# Swapping side chains on a nanobody against RidA

The target is the enamine deaminase RidA from Betaproteobacteria.

Target sequence: MKNVRITVYNHYVRVDQPKSLIFVSGQLARDDDGKMVGVGSMLEQTRQCLRNIEKSLVAAGASLSDVVWTTVYTVDMREFKQIVAAREEFFKDNLPTSTMVEVNHLSEPGLLVEIQAVAAI

Starting nanobody, numbered sequentially along the chain: QLQLVESGGGLVQAGGSLRLSCTASGSMFYAGWFRQGPGKEREFVAYISYTGSSTYYADSVKGRFTISRDNAKNTLYLQMNSLKSEDTAVYYCAAEDIDGDDDDVWGKGTRVTVSS

Predicted starting complex, target first:
């Protein structure tokens, strides 16, 4: 019954002669003041990571639709559905490639997820 | 545990329309509709992604049924048009709990009867 697959990433993205590559440092669930948001909520922390990526991309003259590659680091893979749900909210048409892995810790206790991205324009 | 309650079933004449609703006690991840006709095994009807950006339909209902969702209301819908006697079944809502650990959660079903 669950043989229907919903794809939230592409198996590959080909980029021919980009004008620029934009490397977004791993983003954490922090607001503009550096304050942790979404404590205890993988969904809210992933949303915040993605908002921070978008903000960096806009500052660099790009948008989320330009992202070609993401890496997701999480402290709890059992909550992967919350990560996927947030990604689906932010990446709609041009799905990036993706890797998701579990790590023991992020840079501060309470951080649940970190997302690194590369965009091409 | 996520709880699902279907509604909107009833008796309808062939060619008619009916809209099913499934209200969840919490947020649903991926969700879908299944049905079981008299003497038949339960079968897939429609499936929808978290945002609704992806939908899938069984060939037997494609073009006649539309799945949708309203995440603010924790509700899943099935609009059924051009109903046929073959659509007579108990319709079940199924979803994954976005906050839960695991497997599909099922409602108790709502009966749809299509008369000729």

All structures and binding outcomes here are computed predictions rather than measurements.

## Round 1: S54R

Q: Binder S54 only grazes target I6. What does a long arginine do in its place?

A: The modelled interface holds about level, and the starting design remains the parent sequence. R54 rests against target I6 and L95, and binder Y47 reaches target K2, but the added contacts bring no clear benefit.

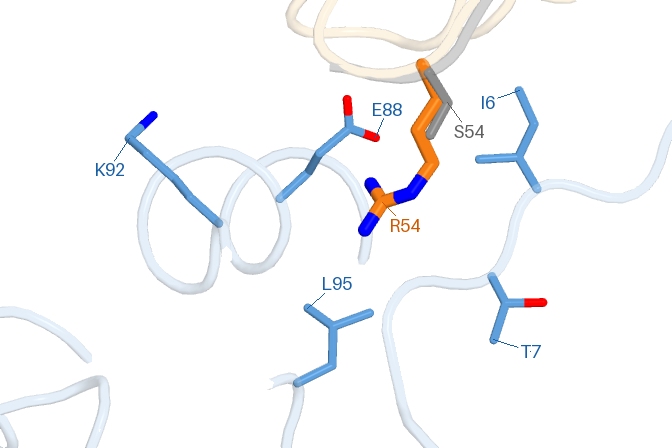
S54R near target I6, E88, K92 and L95, with the old side chain gray, the new one orange and target residues blue. Throughout, dashed lines are the polar contacts of just the one model drawn; the text follows the consensus of the predictions, so the two can differ.

## Round 2: T51N/I98E

Q: Binder T51 hydrogen-bonds to target E88 through both backbone and side chain and touches E89, while binder I98 leans on target Q82. How do asparagine and glutamate compare?

A: The design is far less likely to bind, by the model, and has no reliable placement. Asparagine may disturb the bonding to E88, or glutamate may replace useful nonpolar packing with charge.

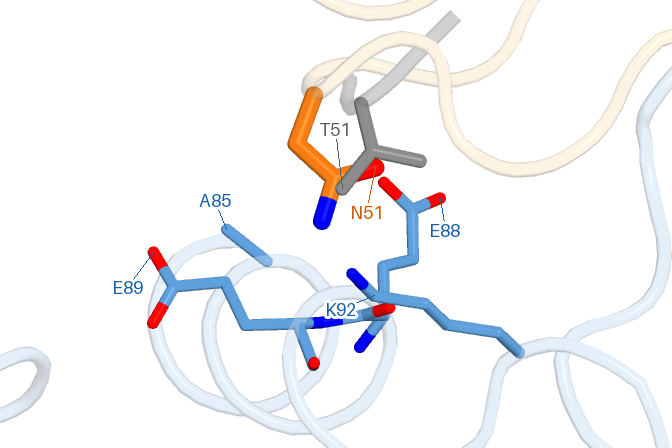
T51N beside target A85, E88, E89 and K92.

## Round 3: Y30E/D104P

Q: Binder Y30 lies against target I6, and binder D104 has no lasting partner. What happens with glutamate and proline?

A: The modelled interface deteriorates sharply, leaving no dependable structure to inspect. A carboxylate is probably a poor neighbor for hydrophobic I6, though proline could also distort the binder's long loop.

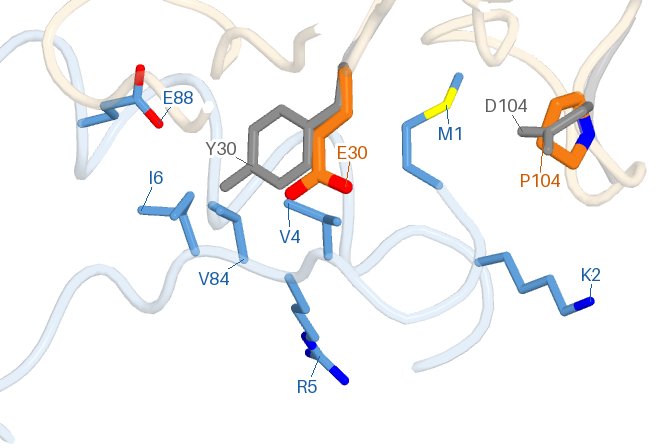
Y30E/D104P with target M1, K2, I6 and E88.

## Round 4: D99Y

Q: Binder D99 hydrogen-bonds to target Q82. What comes of exchanging this small acid for an aromatic ring?

A: The modelled interface improves, and D99Y enters the parent sequence. Y99 lies against Q82 without the hydrogen bond. A broad ring may offer this glutamine more than a polar bond for which water competes.

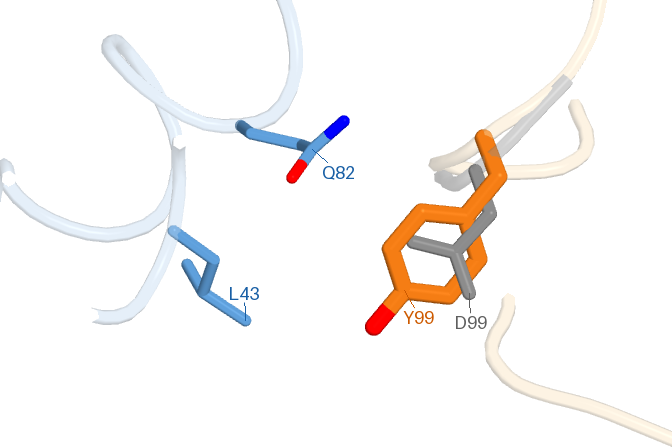
D99Y near target L43 and Q82.

## Round 5: Y50W

Q: Binder Y50 covers target A85 and E89, and its backbone bonds to E88. Does a larger ring matter?

A: By the model, binding is about as likely as before, so Y50 stays. W50 keeps those contacts and adds a hydrogen bond to E89. Either aromatic seems to suit this stretch of helix.

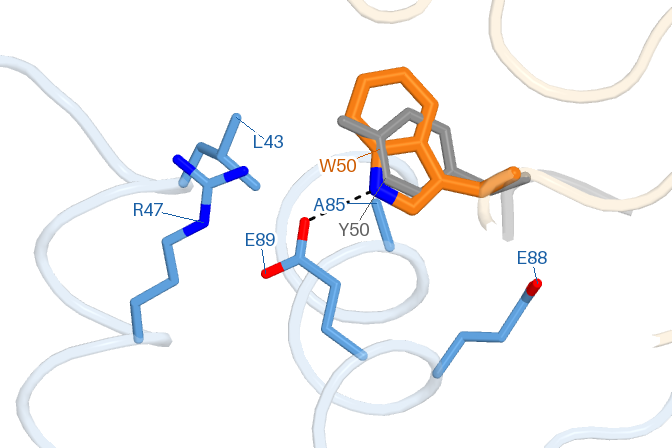
Y50W alongside target A85, E88 and E89.

## Round 6: F29P/Y99R

Q: Binder F29 sits on target K81, V84 and A85, and binder Y99 on neighboring Q82. How do proline and arginine fare?

A: Binding becomes much less likely, by the model, and no trustworthy complex emerges. Removing both rings probably strips packing from the target helix, though neither swap can be blamed alone.

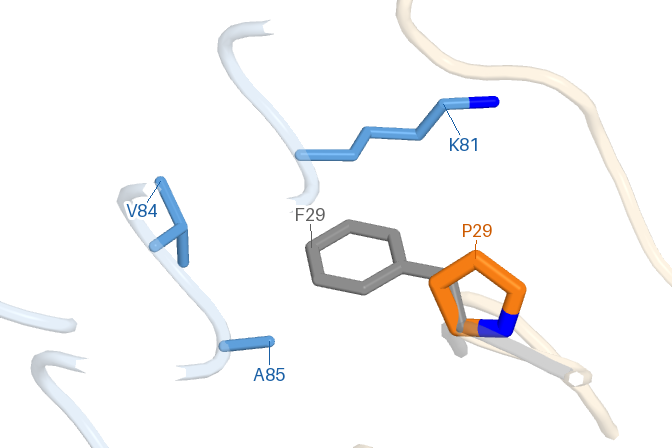
F29P, overlaid on the earlier design's pose, with target K81, V84 and A85.

## Round 7: S49R/D102T

Q: Binder S49 touches target I6 and hydrogen-bonds to E88, while binder D102 skims target F80 and K81. What do arginine and threonine change?

A: The modelled interface deteriorates greatly. R49 forms a salt bridge with target E88 and bonds to the backbone of T7, while T102 still skims K81. However, binder T51 loses its hydrogen bonds to E88, and binder I98 leaves K81. The bulky arginine may win its salt bridge by disrupting a more valuable arrangement.

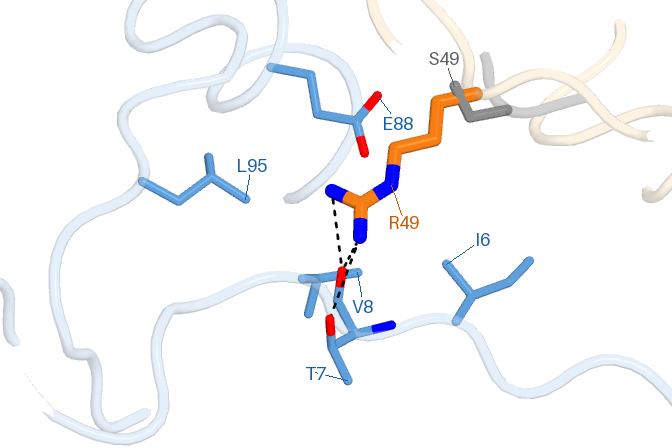
S49R among target I6, T7 and E88.

## Round 8: S49T/Y50D/D103E

Q: Binder S49 and Y50 both bond to target E88, with S49 also touching I6 and Y50 covering A85 and E89. Binder D103 has no stable contact. What follows when all three change?

A: This variant is far less likely to bind, by the model, and its position is uncertain. One plausible cause is that D50 replaces a ring with negative charge beside the acidic E88 and E89. Threonine's extra methyl might also crowd position 49.

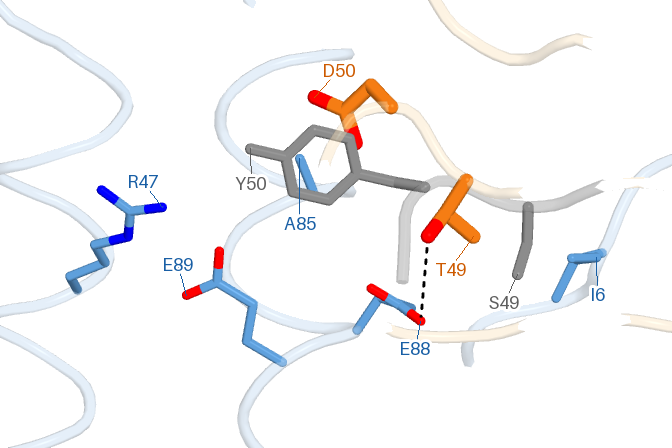
S49T/Y50D near target I6, A85, E88 and E89.

## Round 9: S54L/D97Q

Q: Binder S54 brushes target I6, and the backbone of binder D97 bonds to target K81. Where do leucine and glutamine lead?

A: To a steep deterioration of the modelled interface. L54 meets I6, Q97 keeps the backbone bond, and binder E96 reaches target M1. But binder I98 loses target K81 and Q82, and binder G100 loses its bond to K81. Since the losses cluster near position 97, aspartate may help shape that loop.

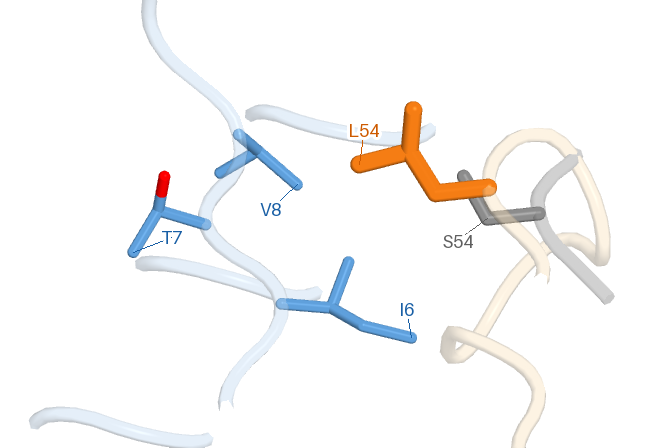
S54L beside target I6, T7 and V8.

## Round 10: S49A/G100N/D104G

Q: On the binder, S49 contacts target I6 and E88, G100 bonds through its backbone to target K81, and D104 grazes target K2. What is the effect of alanine, asparagine and glycine?

A: The design is less likely to bind, by the model. A49 lacks the hydroxyl that bonded to E88, N100 keeps its backbone bond, and G104 skims target M1. Binder D102 takes over D101's bond to K81, and smaller packing changes appear elsewhere. The missing hydroxyl or the rearranged loop could be responsible.

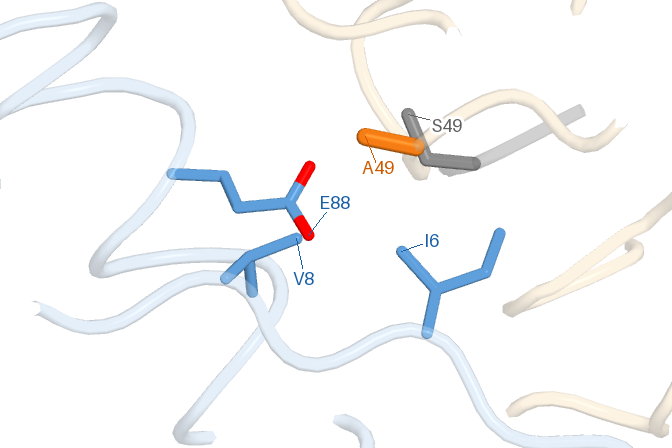
S49A with target I6, V8 and E88.

## Round 11: Y30R/Y47K

Q: In the parent sequence, binder Y30 touches target I6 and bonds to E88, while binder Y47 covers target V4 and I6. How do positive charges behave here?

A: The modelled interface deteriorates severely, with no convincing docked arrangement. V4 and I6 are hydrophobic, and burying charged groups against them is probably costly.

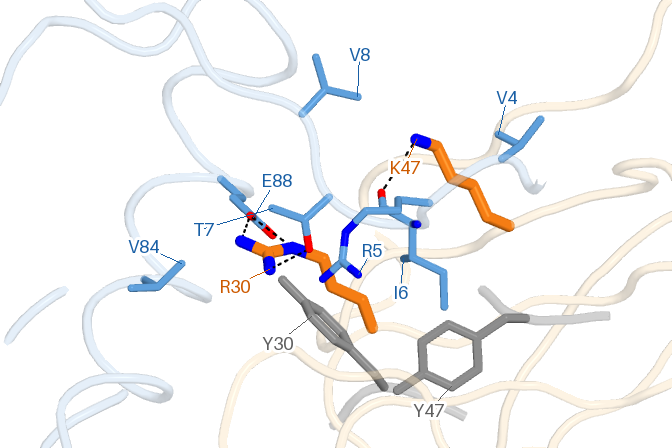
Y30R/Y47K near target V4, I6, V8 and E88.

## Round 12: F29Q

Q: Binder F29 nestles against target K81, V84 and A85. What if it alone becomes glutamine?

A: By the model, binding is far less likely, and the nanobody cannot be placed reliably. This single swap shows that position 29 matters to the prediction. A flexible amide presumably cannot replace a phenyl ring on this largely nonpolar patch.

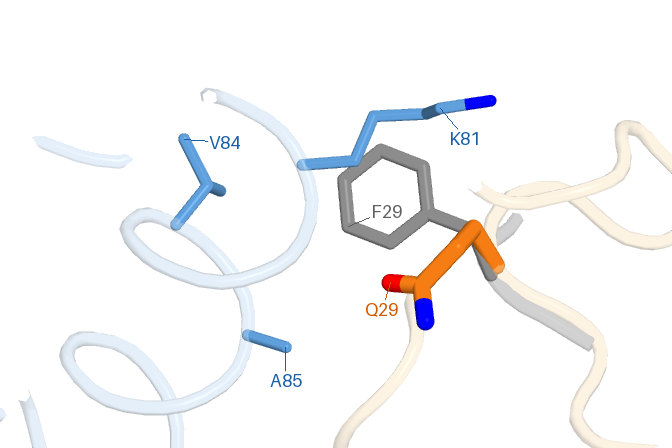
F29Q, superimposed on the earlier design's pose, with target K81, V84 and A85.

## Round 13: S49Y/S53Y

Q: Binder S49 touches target I6 and bonds to E88, which binder S53 now only brushes. What happens when both become tyrosine?

A: A large deterioration of the modelled interface follows. Y49 contacts target I6, T7 and E88 but bonds to T7's backbone instead of E88, and Y53 reaches target K92. Binder Y56 comes away from target V4 and I6. As with arginine, bulk at position 49 may displace its neighbors.

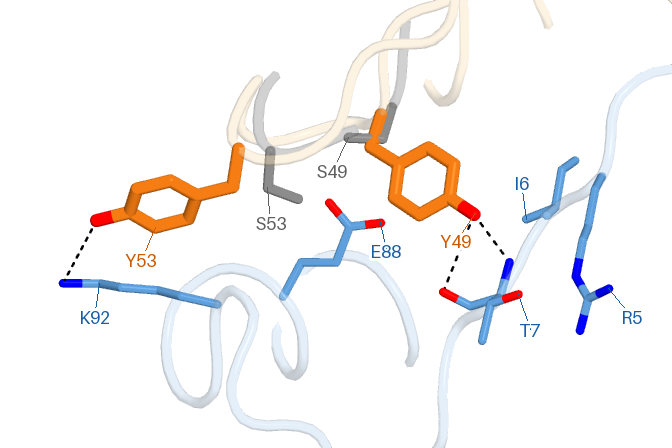
S49Y/S53Y among target I6, T7, E88 and K92.

## Round 14: Y30H/S49G/D101N

Q: Binder Y30 and S49 each touch target I6 and bond to E88, and the backbone of binder D101 bonds to target K81. How do histidine, glycine and asparagine compare?

A: They make the design less likely to bind, by the model. H30 and N101 preserve their predecessors' contacts, but G49 hardly reaches the target, and binder T51 loses its side-chain bond to E88. This again suggests that serine supports the bonding around E88.

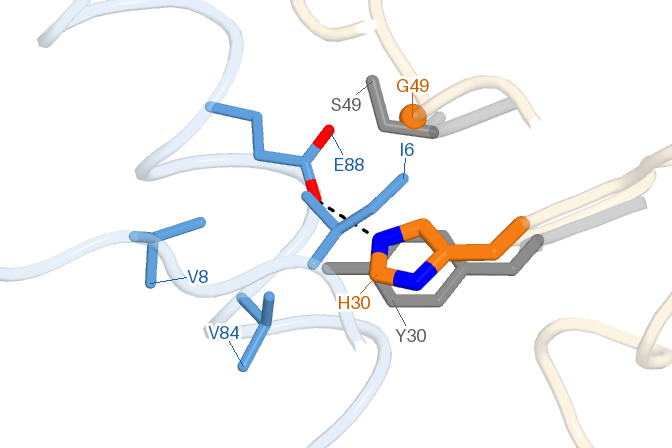
Y30H/S49G beside target I6, V8, V84 and E88.

## Round 15: Y47I/I98L

Q: Binder Y47 lies over target V4 and I6, and binder I98 over target K81 and Q82. What do isoleucine and leucine bring?

A: The modelled interface improves, and both swaps join D99Y in the parent sequence. I47 touches target M1 and I6, L98 retains K81 and Q82, and binder E96 gains contact with M1. These branched nonpolar shapes may fit more snugly, though their separate contributions are unknown.

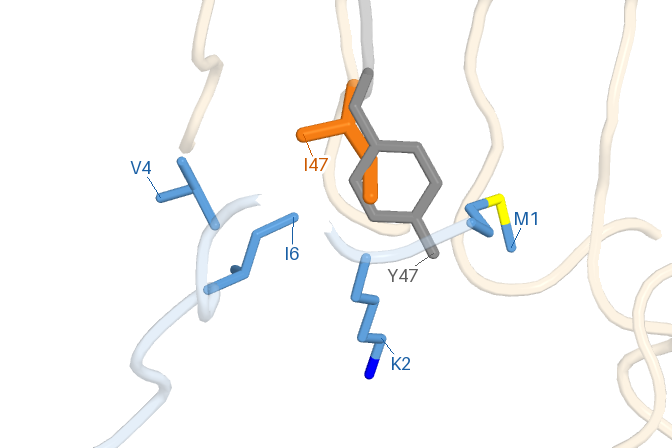
Y47I with target M1, K2, V4 and I6.

## Round 16: Y30W/S53F/S54R

Q: On the binder, Y30 now rests on target I6, S53 bonds to target E88, and S54 grazes target I6 and T7. What results from enlarging all three?

A: The design is more likely to bind, by the model, and becomes the parent sequence. W30 spans target I6 and V8, while F53 trades the E88 bond for packing against target K92 and D93. R54 touches target I6 and L95 and bonds to K92's backbone. Target M1 loses binder I47 but gains binder A94. Wider coverage of the target's loops probably helps. S54R alone changed little earlier, so the gain may need the new rings.

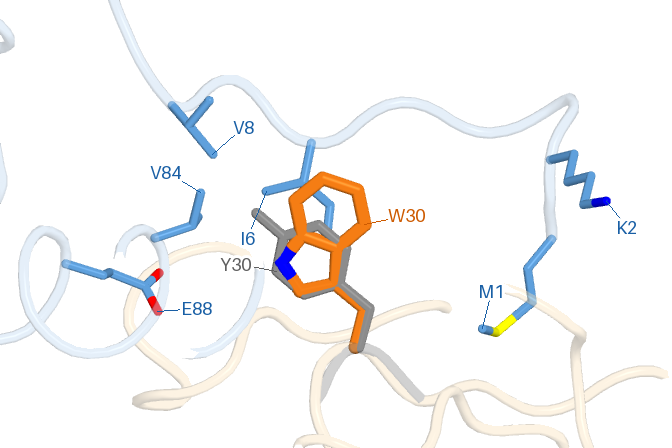
Y30W near target I6, V8, V84 and E88.

## Round 17: F53R/D104P

Q: Binder F53 lies against target K92 and D93, and binder D104 now touches target M1 and bonds to its backbone. What do arginine and proline do?

A: The modelled interface deteriorates, and neither swap is kept. R53 bonds to the backbone of target E88 but brings positive charge close to K92, while P104 loses M1. Binder W30, R54 and A94 also let go of target V8, L95 and M1, respectively. Both repulsion and the lost hold on M1 could contribute.

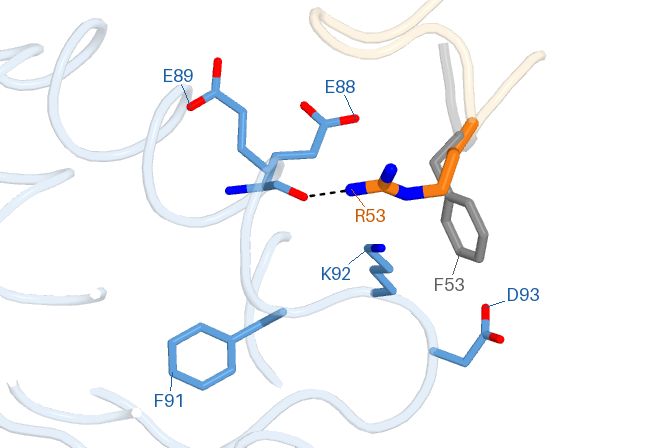
F53R beside target E88, K92 and D93.

## The final design: Y30W/Y47I/S53F/S54R/I98L/D99Y

The best design comes from round 16 and carries forward the swaps of rounds 4 and 15. By the model, it is far more likely to bind than the starting nanobody, and its interface is predicted with confidence.

Final sequence: QLQLVESGGGLVQAGGSLRLSCTASGSMFWAGWFRQGPGKEREFVAIISYTGFRTYYADSVKGRFTISRDNAKNTLYLQMNSLKSEDTAVYYCAAEDLYGDDDDVWGKGTRVTVSS

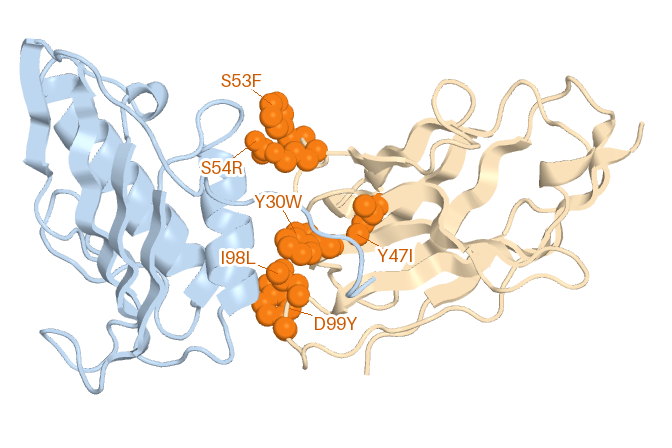
The final complex, with the target pale blue, the binder pale orange and side chains that differ from the start as orange spheres.

## What RidA wants from a binder

Along the target helix from K81 to E89, the predictions favor nonpolar packing: phenylalanine at binder position 29, an aromatic at 50, a branched hydrophobic residue at 98 and tyrosine at 99. Single swaps support the choices at 29 and 99. Target E88 is best served by the small hydroxyl side chains of binder S49 and T51, while target K81 bonds to the backbone of binder D97, G100 and D101.

On the target's loops, the favored combination places binder W30 and I47 against the hydrophobic stretch of target V4, I6 and V8, with binder F53 and R54 extending to target K92, D93 and L95. Binder D104 holds target M1.

The predictions argue against removing the ring at binder position 29, replacing S49, or putting charge at 30, 47, 50, 53 or 98, although most of this evidence comes from combined swaps. They favor added contacts that leave intact the hydrogen bonds from binder S49 and T51 to target E88 and the packing around target K81.